The target was a macro domain-containing protein.

Target sequence: MIKIIEGNLLDATEDIIGHQVNCKGMMGSGLALQIKNRYPHVFAGYGLRCLEGKYATGLLGECQIISCDMKSVANLFGQHGFGRDKQHTNLLALEVALYKLRDYSKSKKLTVALPFKMGSDRGGADWNEVYKMIDEVFEDYEVTLYKFN

Starting minibinder sequence: QDKHGEQVLEELRALKEAGDEEGAERLKEQFGEKMREVEDETQKAVDAGASDDEAERFFSRLFAEKMAELMAEVEAAR

Predicted structure:
Amino acid sequence: MIKIIEGNLLDATEDIIGHQVNCKGMMGSGLALQIKNRYPHVFAGYGLRCLEGKYATGLLGECQIISCDMKSVANLFGQHGFGRDKQHTNLLALEVALYKLRDYSKSKKLTVALPFKMGSDRGGADWNEVYKMIDEVFEDYEVTLYKFN
Amino acid sequence: QDKHGEQVLEELRALKEAGDEEGAERLKEQFGEKMREVEDETQKAVDAGASDDEAERFFSRLFAEKMAELMAEVEAAR
């Protein structure tokens, strides 16, 4: 069940902040840049996971959760590359990653915050499709979308 | 193939197995600093008009260079 709040995701009171990431290790702009600057440990862990993915396993569709004291950041591997020339959001991969986030958070009774227009502004996907996907994945578990930026 | 990237992962694994958590955290931090340098330079190329493909190739090349630098620093500190 989706709840929408006007506010900055980085100030969210939920236990887990999620955001979409690429598989290349770039947090160069937008929300990802803000998370890199606020949570250097999350950025380093993300980079190491991307490095591991080069050698051993497919990374697209993974959900990496990194704990930072009382808060966790979920890196949702919903796109392979980065940039602005075309749509980089892979909807199937984002959906798989979101199910992993829902399963983890539901099993541990942790609250979840996601950015409004995730995968759409930078990743180029149709927000109506992504919104329906989030609503489906979180049909039985609350998720809060933060609308700001 | 970026063999120095694989060496970084091997070094982290070895530090963890040896129980040297302080060393593992230091290496993670050094890796993060190298990655930030790669991203800063890649973003400059993007700002200068690089296509997505050009930016990815530039990123990959610089990443390999920075991993080699990191491993050289690791070896020099031994």
């Amino acid at each position: 069940m989706i709840k929408i709040i006007e506010g900055n995701l980085l100030d969210a009171t939920e236990d887990i902040i999620g955001h979409q990431v690429n598989c290349k290790g770039m947090m160069g702009s937008g929300l990802a840049l803000q998370i890199k600057n606020r949570y250097p440990h999350v950025f380093a862990g993300y980079g190491l996971r991307c490095l591991e993915g080069k050698y051993a396993t497919g990374l697209l569709g993974e959900c990496q959760i990194i704990s930072c004291d009382m808060k966790s950041v979920a890196n949702l591997f919903g796109q392979h590359g980065f940039g602005r020339d075309k749509q980089h959001t892979n909807l199937l991969a984002l959906e798989v990653a979101l199910y992993k986030l829902r399963d983890y958070s539901k099993s541990k009774k942790l609250t979840v915050a996601l950015p409004f227009k995730m995968g759409s502004d930078r990743g180029g996907a149709d927000w109506n499709e992504v919104y329906k996907m989030i609503d489906e994945v979180f049909e039985d578990y609350e998720v809060t979308l933060y609308k700001f930026n | 193939q970026d063999k120095h990237g694989e060496q970084v992962l091997e070094e982290l694994r070895a530090l963890k197995e040896a129980g040297d958590e302080e060393g593992a955290e230091r290496l993670k931090e050094q890796f993060g600093e190298k990655m930030r340098e790669v991203e800063d330079e890649t973003q400059k190329a993007v700002d200068a008009g690089a296509s997505d493909d050009e930016a990815e190739r530039f990123f990959s090349r610089l990443f390999a260079e920075k991993m080699a630098e990191l491993m050289a620093e690791v070896e020099a500190a031994r």

All structures and binding outcomes described here were computed, and none was measured.

## Round 1: E25D, F31D and S51D

Given E25D, F31D and S51D, predicted binding dropped sharply from that of the starting design, which remained the template. The binder's F31, in helix 2, had rested against target G47, L48 and L51, whereas its E25 and S51 lay at the fringe of the interface. The variant could not be placed reliably. A charge on this nonpolar patch was a plausible cause, although F31D was not tested alone.

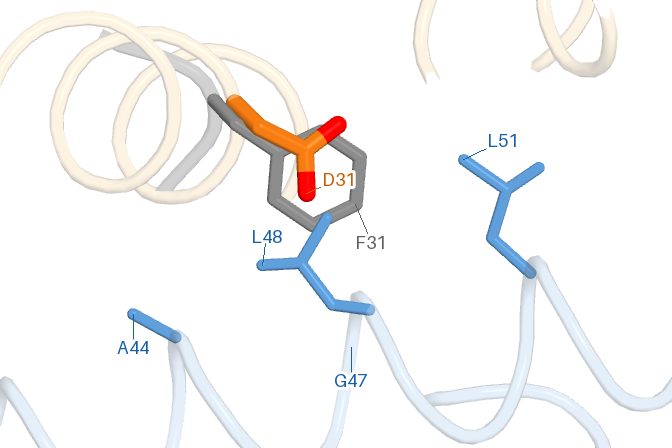
F31D is shown with the old side chain gray, the new one orange, and target A44, G47, L48 and L51 blue. The close-ups each come from a single predicted structure, whose polar contacts are dashed; the text follows the consensus of the predictions, so the two can differ.

## Round 2: G5L

Of the template and the G5L variant, the better predicted binder was by far the template. The binder's G5, in helix 1, had only grazed target L51, and with leucine there no dependable complex emerged. The position probably had little room for a large side chain.

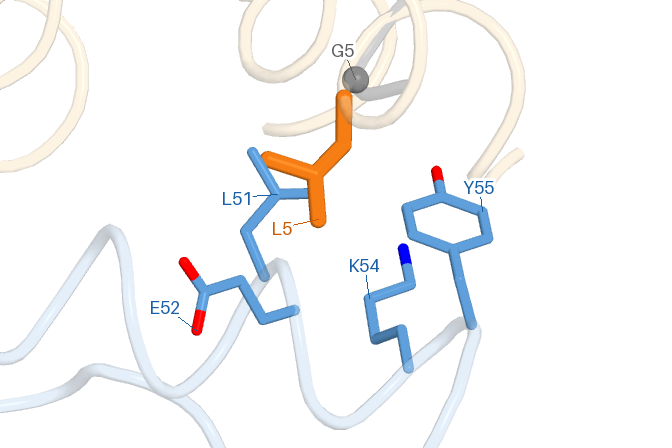
G5L is overlaid on the template's pose, beside target L51, E52, K54 and Y55.

## Round 3: G5L, Q43H and F59Y

Here G5L, Q43H and F59Y greatly lowered predicted binding. In the template, F59 of helix 3 lay against target K24, G25, M26 and F82, while binder Q43 skimmed target M26 and G28. The variant's placement was uncertain. Since G5L alone had caused a large loss, little could be learned about the other two substitutions.

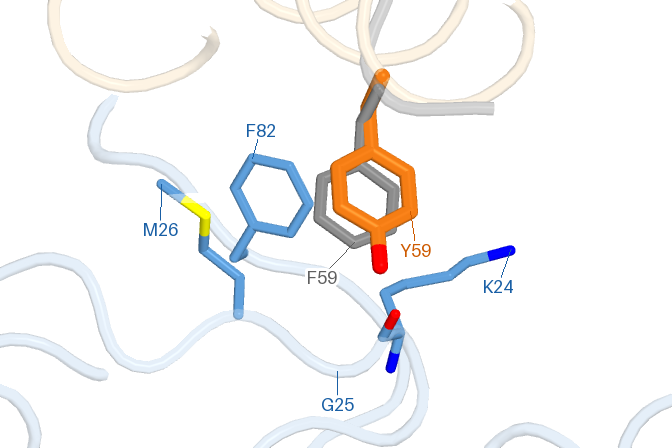
F59Y is overlaid on the template's pose, beside target K24, G25, M26 and F82.

## Round 4: E39W

With E39W, binding was predicted to be severely compromised. The binder's E39, in helix 2, had contacted target M26, M27 and F43, hydrogen-bonded to the M27 backbone and formed a salt bridge with target K36. Tryptophan gave no credible binding arrangement, perhaps because its rigid double ring was too bulky for the site.

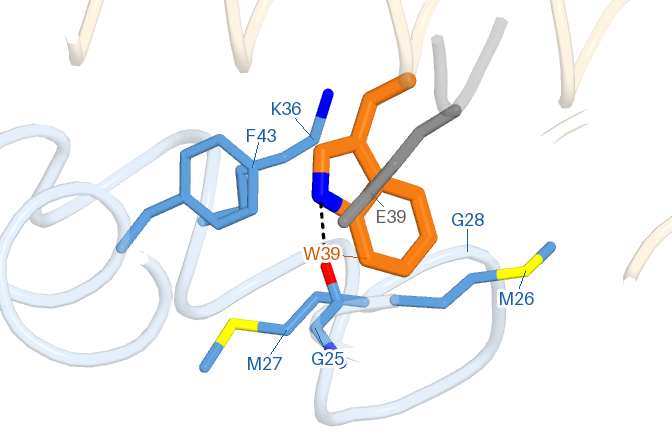
E39W is shown with target M26, M27, K36 and F43.

## Round 5: E6V, G32R and F59H

The variant carrying E6V, G32R and F59H was expected to bind far less avidly than the template. Binder E6 had made no lasting contact, and binder G32 had only brushed target F43 and A44. Arginine may have crowded that surface, or histidine may have suited target M26 and F82 poorly, but the variant's position was unresolved and the effects could not be separated.

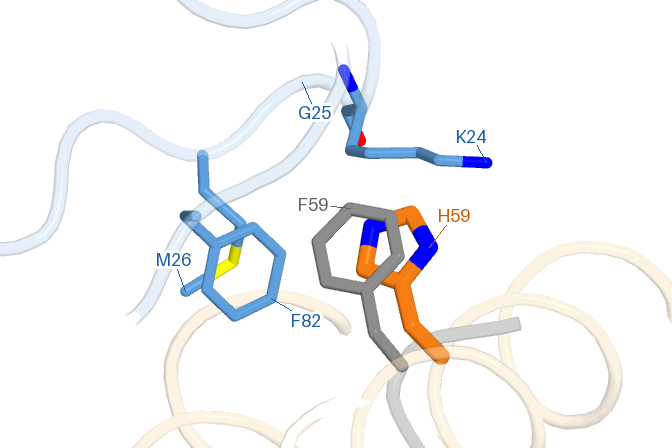
F59H is shown with target K24, G25, M26 and F82.

## Round 6: R36S

Given R36S, predicted binding rose, and the variant became the template. The binder's R36, in helix 2, had hydrogen-bonded to target N37 but also pressed against target K36, bringing two positive charges together. The small, neutral serine hydrogen-bonded to that lysine instead. Relief of repulsion probably outweighed the loss of both the N37 bond and a hydrogen bond between the binder's V46 backbone and target R84.

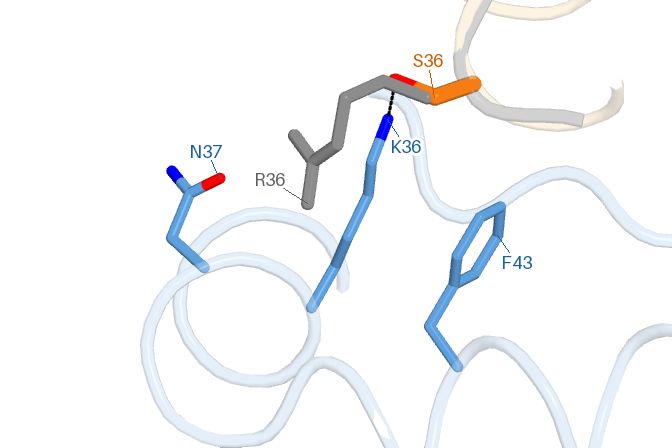
R36S is shown with target K36, N37 and F43.

## Round 7: K28T, F59M and F63V

Between the template and the variant with K28T, F59M and F63V, the variant was much the better predicted binder, and all three substitutions were carried forward. Binder T28 kept the lysine's contact with target L48. Binder M59 still met target K24, G25 and M26 and also reached F82, a contact that phenylalanine lacked in the R36S template. Binder F63 had leaned on target L51, whereas valine merely grazed target Y55. Flexible methionine may have fitted the target's loops better, but no single substitution could be credited.

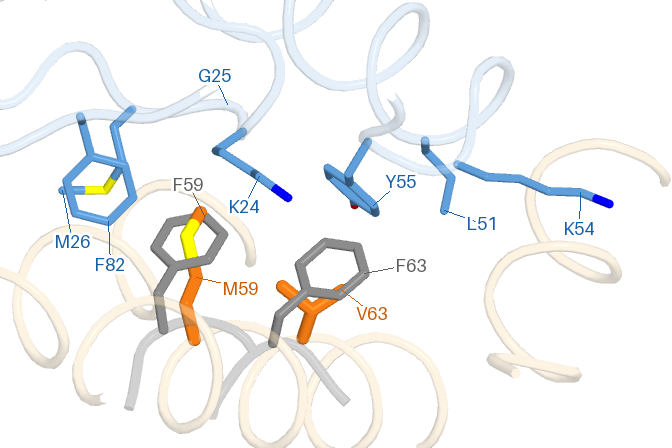
F59M and F63V are shown with target K24, M26, L51, Y55 and F82.

## Round 8: G5Y, M35L and S36R

Here G5Y, M35L and S36R lowered predicted binding steeply. The template's M35 had rested on target F43, and its S36 had bonded to target K36. No trustworthy complex was obtained for the variant. Bulk at binder position 5 and the restored positive charge both echoed earlier liabilities, while the part played by M35L remained unknown.

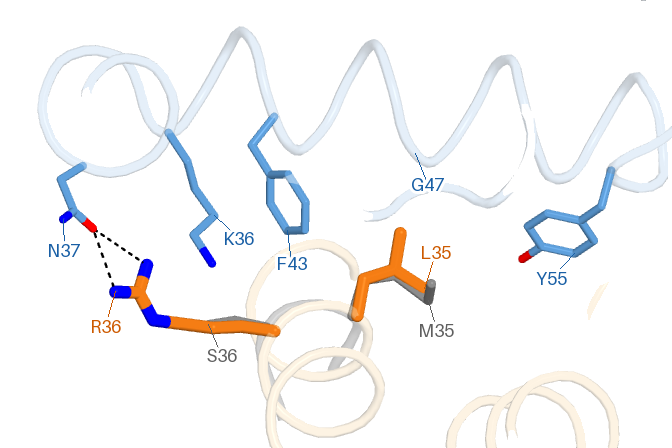
S36R and M35L are shown with target K36, N37 and F43.

## Round 9: M59E

With M59E, modelled binding was compromised. The binder's methionine had spanned target K24, G25, M26 and F82, but glutamate retained only M26 and formed no salt bridge with K24. A carboxylate is costly to remove from water and was probably a poor replacement in this largely nonpolar contact.

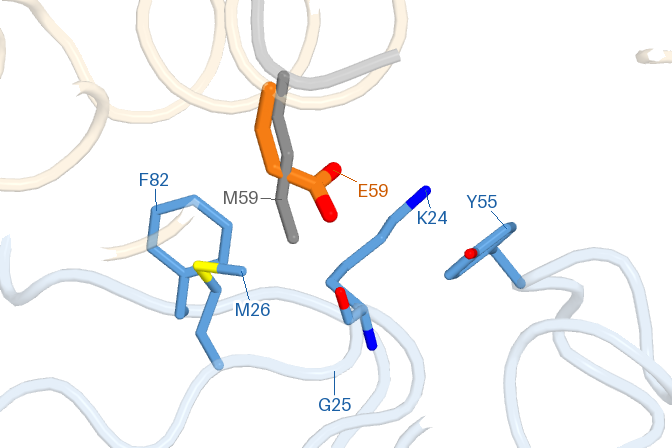
M59E is shown with target K24, G25, M26 and F82.

## Round 10: E39Y, T42M and A55F

The variant with E39Y, T42M and A55F was expected to bind much less avidly than the template. Tyrosine reached target L33 but gave up the K36 salt bridge, the F43 contact and the M27 backbone bond. Binder M42 kept target M26 but lost F82, which binder F55 touched as alanine had. Binder D52 also lost some of its hold on target G83 and D85. This round alone could not apportion the damage.

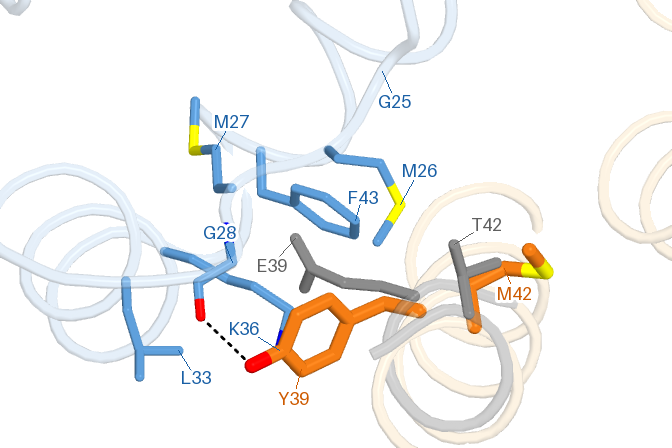
E39Y and T42M are shown with target M26, M27, L33, K36 and F43.

## Round 11: L9Y, F31M and G32W

Given L9Y, F31M and G32W, computed binding dropped heavily. Binder Y9, in helix 1, traded target L51 for Y55 and hydrogen-bonded to target E52. Binder M31 kept only L51 of the target patch that phenylalanine had covered. Binder W32 settled against target F43 and A44, while binder M35 moved from target F43 to L51. The new contacts apparently did not make up for the disturbed nonpolar packing.

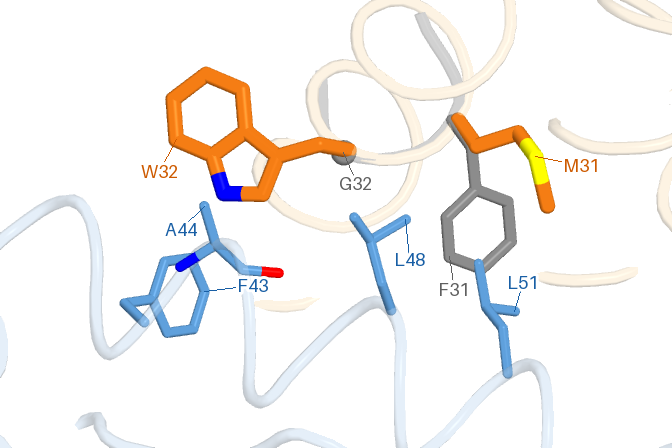
F31M and G32W are shown with target F43, A44, L48 and L51, with the old binder overlaid on the new pose.

## Round 12: D52Y

Of the template and the D52Y variant, neither was clearly the better predicted binder, so the template was kept. Binder D52, in helix 3, had hydrogen-bonded to target D85 and H88, despite sharing the negative charge of D85. Tyrosine instead lay against target F82, G83 and D85, while binder T42 and A55 lost touch with F82. New packing and reduced repulsion may have balanced the losses.

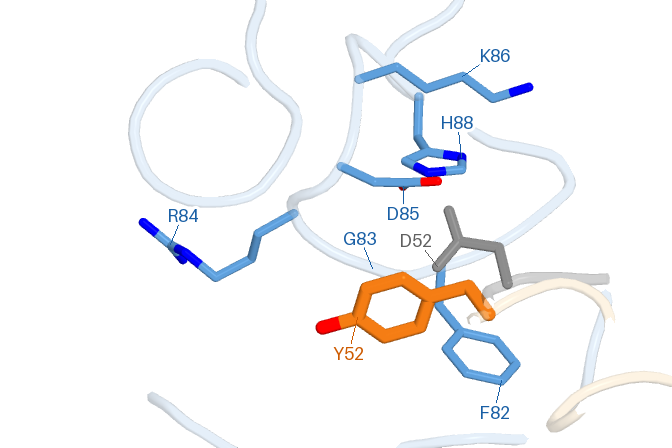
D52Y is shown with target F82, G83, D85 and H88.

## Round 13: F31I, E39Q and D52K

Here F31I, E39Q and D52K lowered predicted binding by a wide margin. Binder I31 retained target L48 but lost G47 and L51. Binder Q39 kept the bond to the target's M27 backbone but lost the G28 bond, the F43 contact and the K36 salt bridge. Binder K52 engaged only target H88. Contacts thinned in all three regions, so the cause could not be isolated.

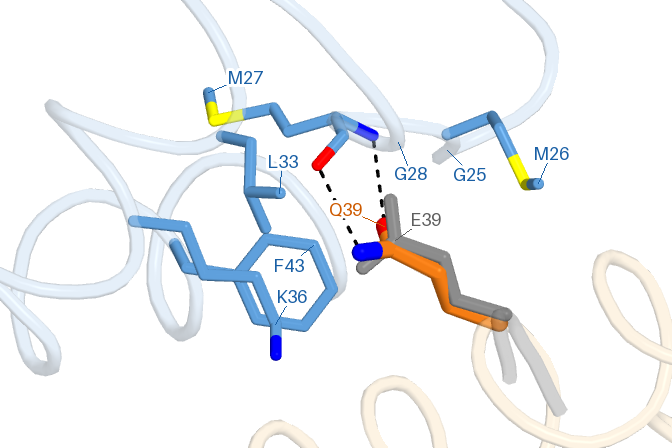
E39Q is shown with target M26, M27, G28, K36 and F43.

## Round 14: E39Y

With E39Y alone, binding was predicted to be badly compromised. Tyrosine again reached target L33 and kept the G28 backbone bond, but lost the M27 bond, the F43 contact and the K36 salt bridge. Farther away, binder T42 left target F82, and binder D52 lost its hydrogen bonds to target D85. Together with E39W, this suggested that an aromatic ring here disturbed how the binder sat.

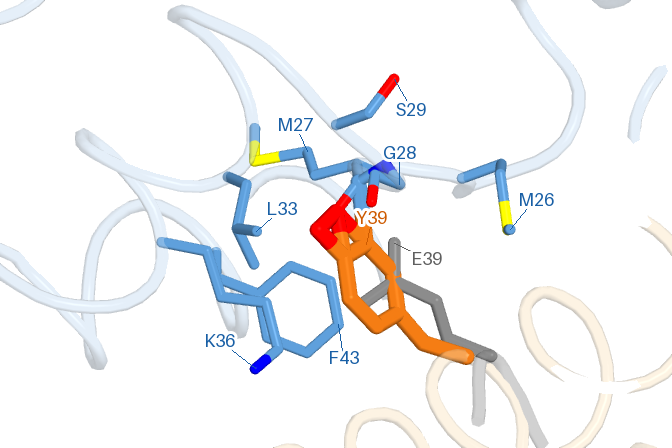
E39Y is shown with target M27, G28, L33, K36 and F43.

## Round 15: E39L

The E39L variant was expected to bind about as well as the template and was not adopted. Leucine preserved the packing against target M26, M27, G28, K36 and F43, although its side chain could form neither hydrogen bonds nor a salt bridge. Charge therefore appeared dispensable when the side chain fitted, which pointed to size and shape as the trouble with the aromatic residues.

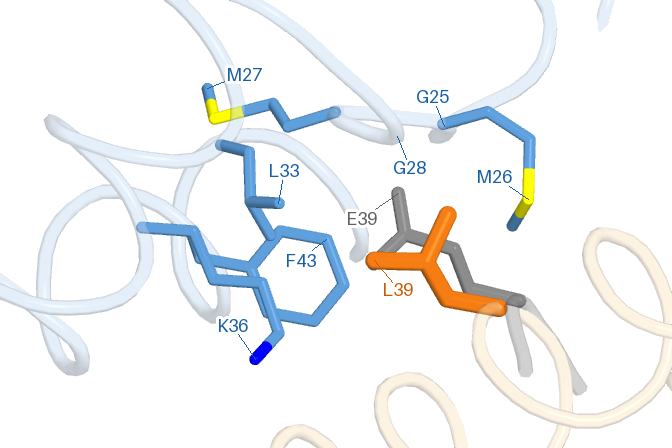
E39L is shown with target M26, M27, G28, K36 and F43.

## Round 16: E39D

Given E39D, predicted binding rose, and this variant became the template. Aspartate, one methylene shorter than glutamate, kept the bonds to the target's M27 and G28 backbone and the salt bridge with K36. Binder V38 now met target M26, and binder Q43 met target G28. Binder D40 gained a salt bridge with target K36 as binder S36 lost its bond to it. The shorter side chain probably let helix 2 settle closer to the target.

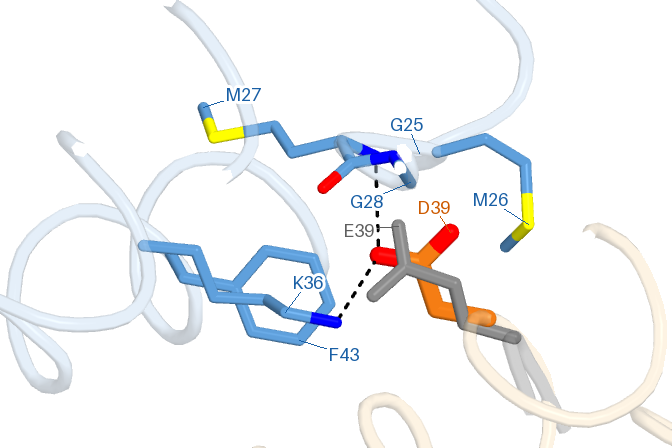
E39D is shown with target M26, M27, G28, K36 and F43.

## Round 17: G5Y

Of the template and the G5Y variant, the better predicted binder was the template. Tyrosine made fuller contact with target L51 than glycine had, but binder V38 lost target M26. As with leucine, bulk at this position may have shifted the binder, so that a local gain carried a cost elsewhere.

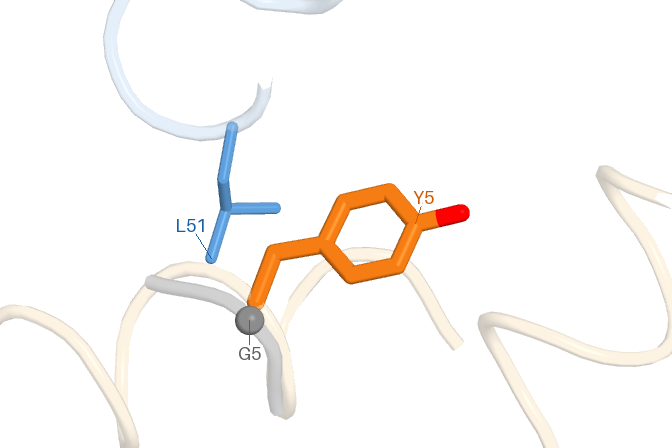
G5Y is shown with target L51.

## Round 18: T28Y

Here T28Y kept predicted binding steady, and the template stood. From helix 2, tyrosine retained target L48, added contacts with H41, A44 and G45, and hydrogen-bonded to the backbone of H41 and G45. Elsewhere, packing was lost between binder V38 and target M26, and between binder D52 and target H88. Those losses may have offset the gains.

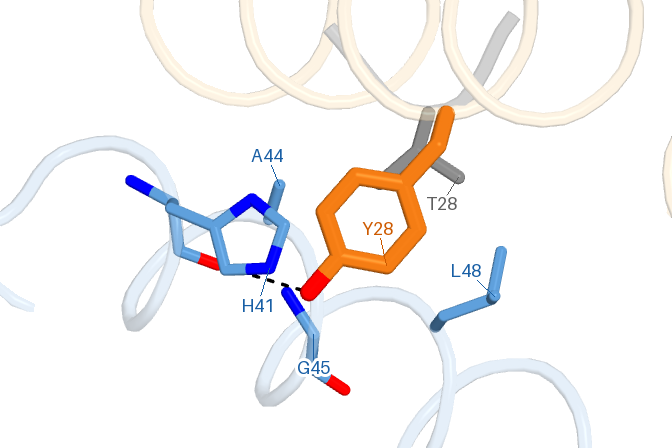
T28Y is shown with target H41, A44, G45 and L48.

## Round 19: D39N, Q43E and V46M

With D39N, Q43E and V46M, predicted binding was essentially untouched, and the template was retained. Binder N39 bonded to the target's G25 and M27 backbone but lacked the K36 salt bridge. Binder E43 and D47 formed salt bridges with target R84, and binder M46 lay across target F82, G83 and R84, where valine had only skimmed F82. These additions may have compensated for the lost bridge.

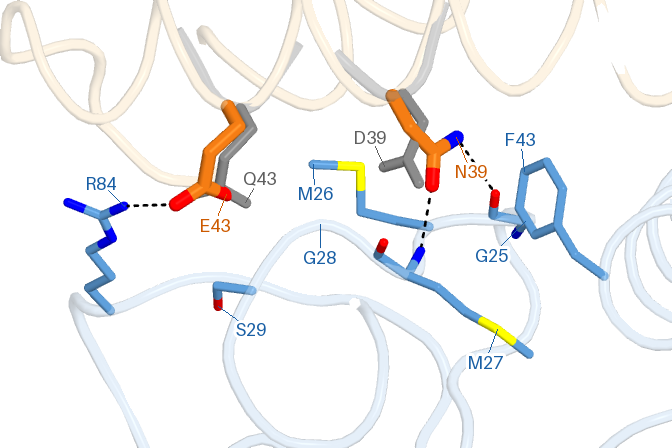
D39N and Q43E are shown with target G25, M27, G28, F43 and R84.

## The resulting design

The best design of the series came from round 16 and carried K28T, R36S, E39D, F59M and F63V. It was predicted to bind far better than the starting design, and its interface was modelled with confidence.

Final sequence: QDKHGEQVLEELRALKEAGDEEGAERLTEQFGEKMSEVDDETQKAVDAGASDDEAERFMSRLVAEKMAELMAEVEAAR

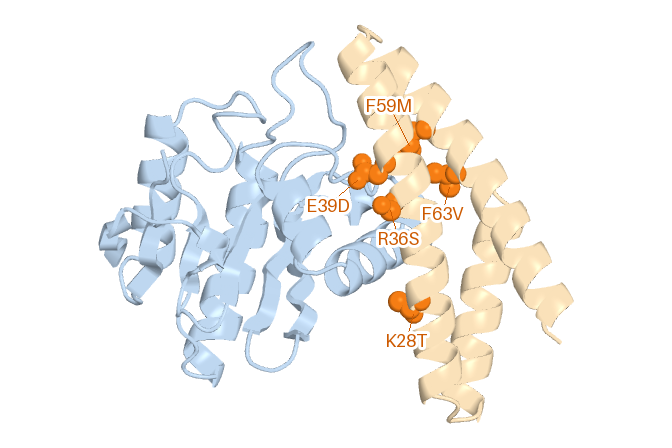
The whole final complex is shown with the target pale blue, the binder pale orange and the side chains that differ from the start as orange spheres.

The predictions favored nonpolar coverage of target F43, G47, L48 and L51, supplied by binder L9, L12, F31 and M35. At binder position 39 they favored a short acid able to engage both the target's M27 and G28 backbone and its K36, with a small neutral residue nearby at binder position 36. Against target M26 and F82 they favored methionine at binder position 59, although its gain came jointly with T28 and V63. Binder D52 held the target loop around D85 and H88, but tyrosine was tolerated there, as it was at binder position 28.

The predictions disfavored bulk at binder position 5, arginine at 36, aromatic rings at 39 and a negative charge at 59. Every variant that replaced binder F31 also fared much worse, though always in company with other substitutions. Overall, they favored side chains that fitted without disturbing the rest of the interface over larger ones that merely added contacts.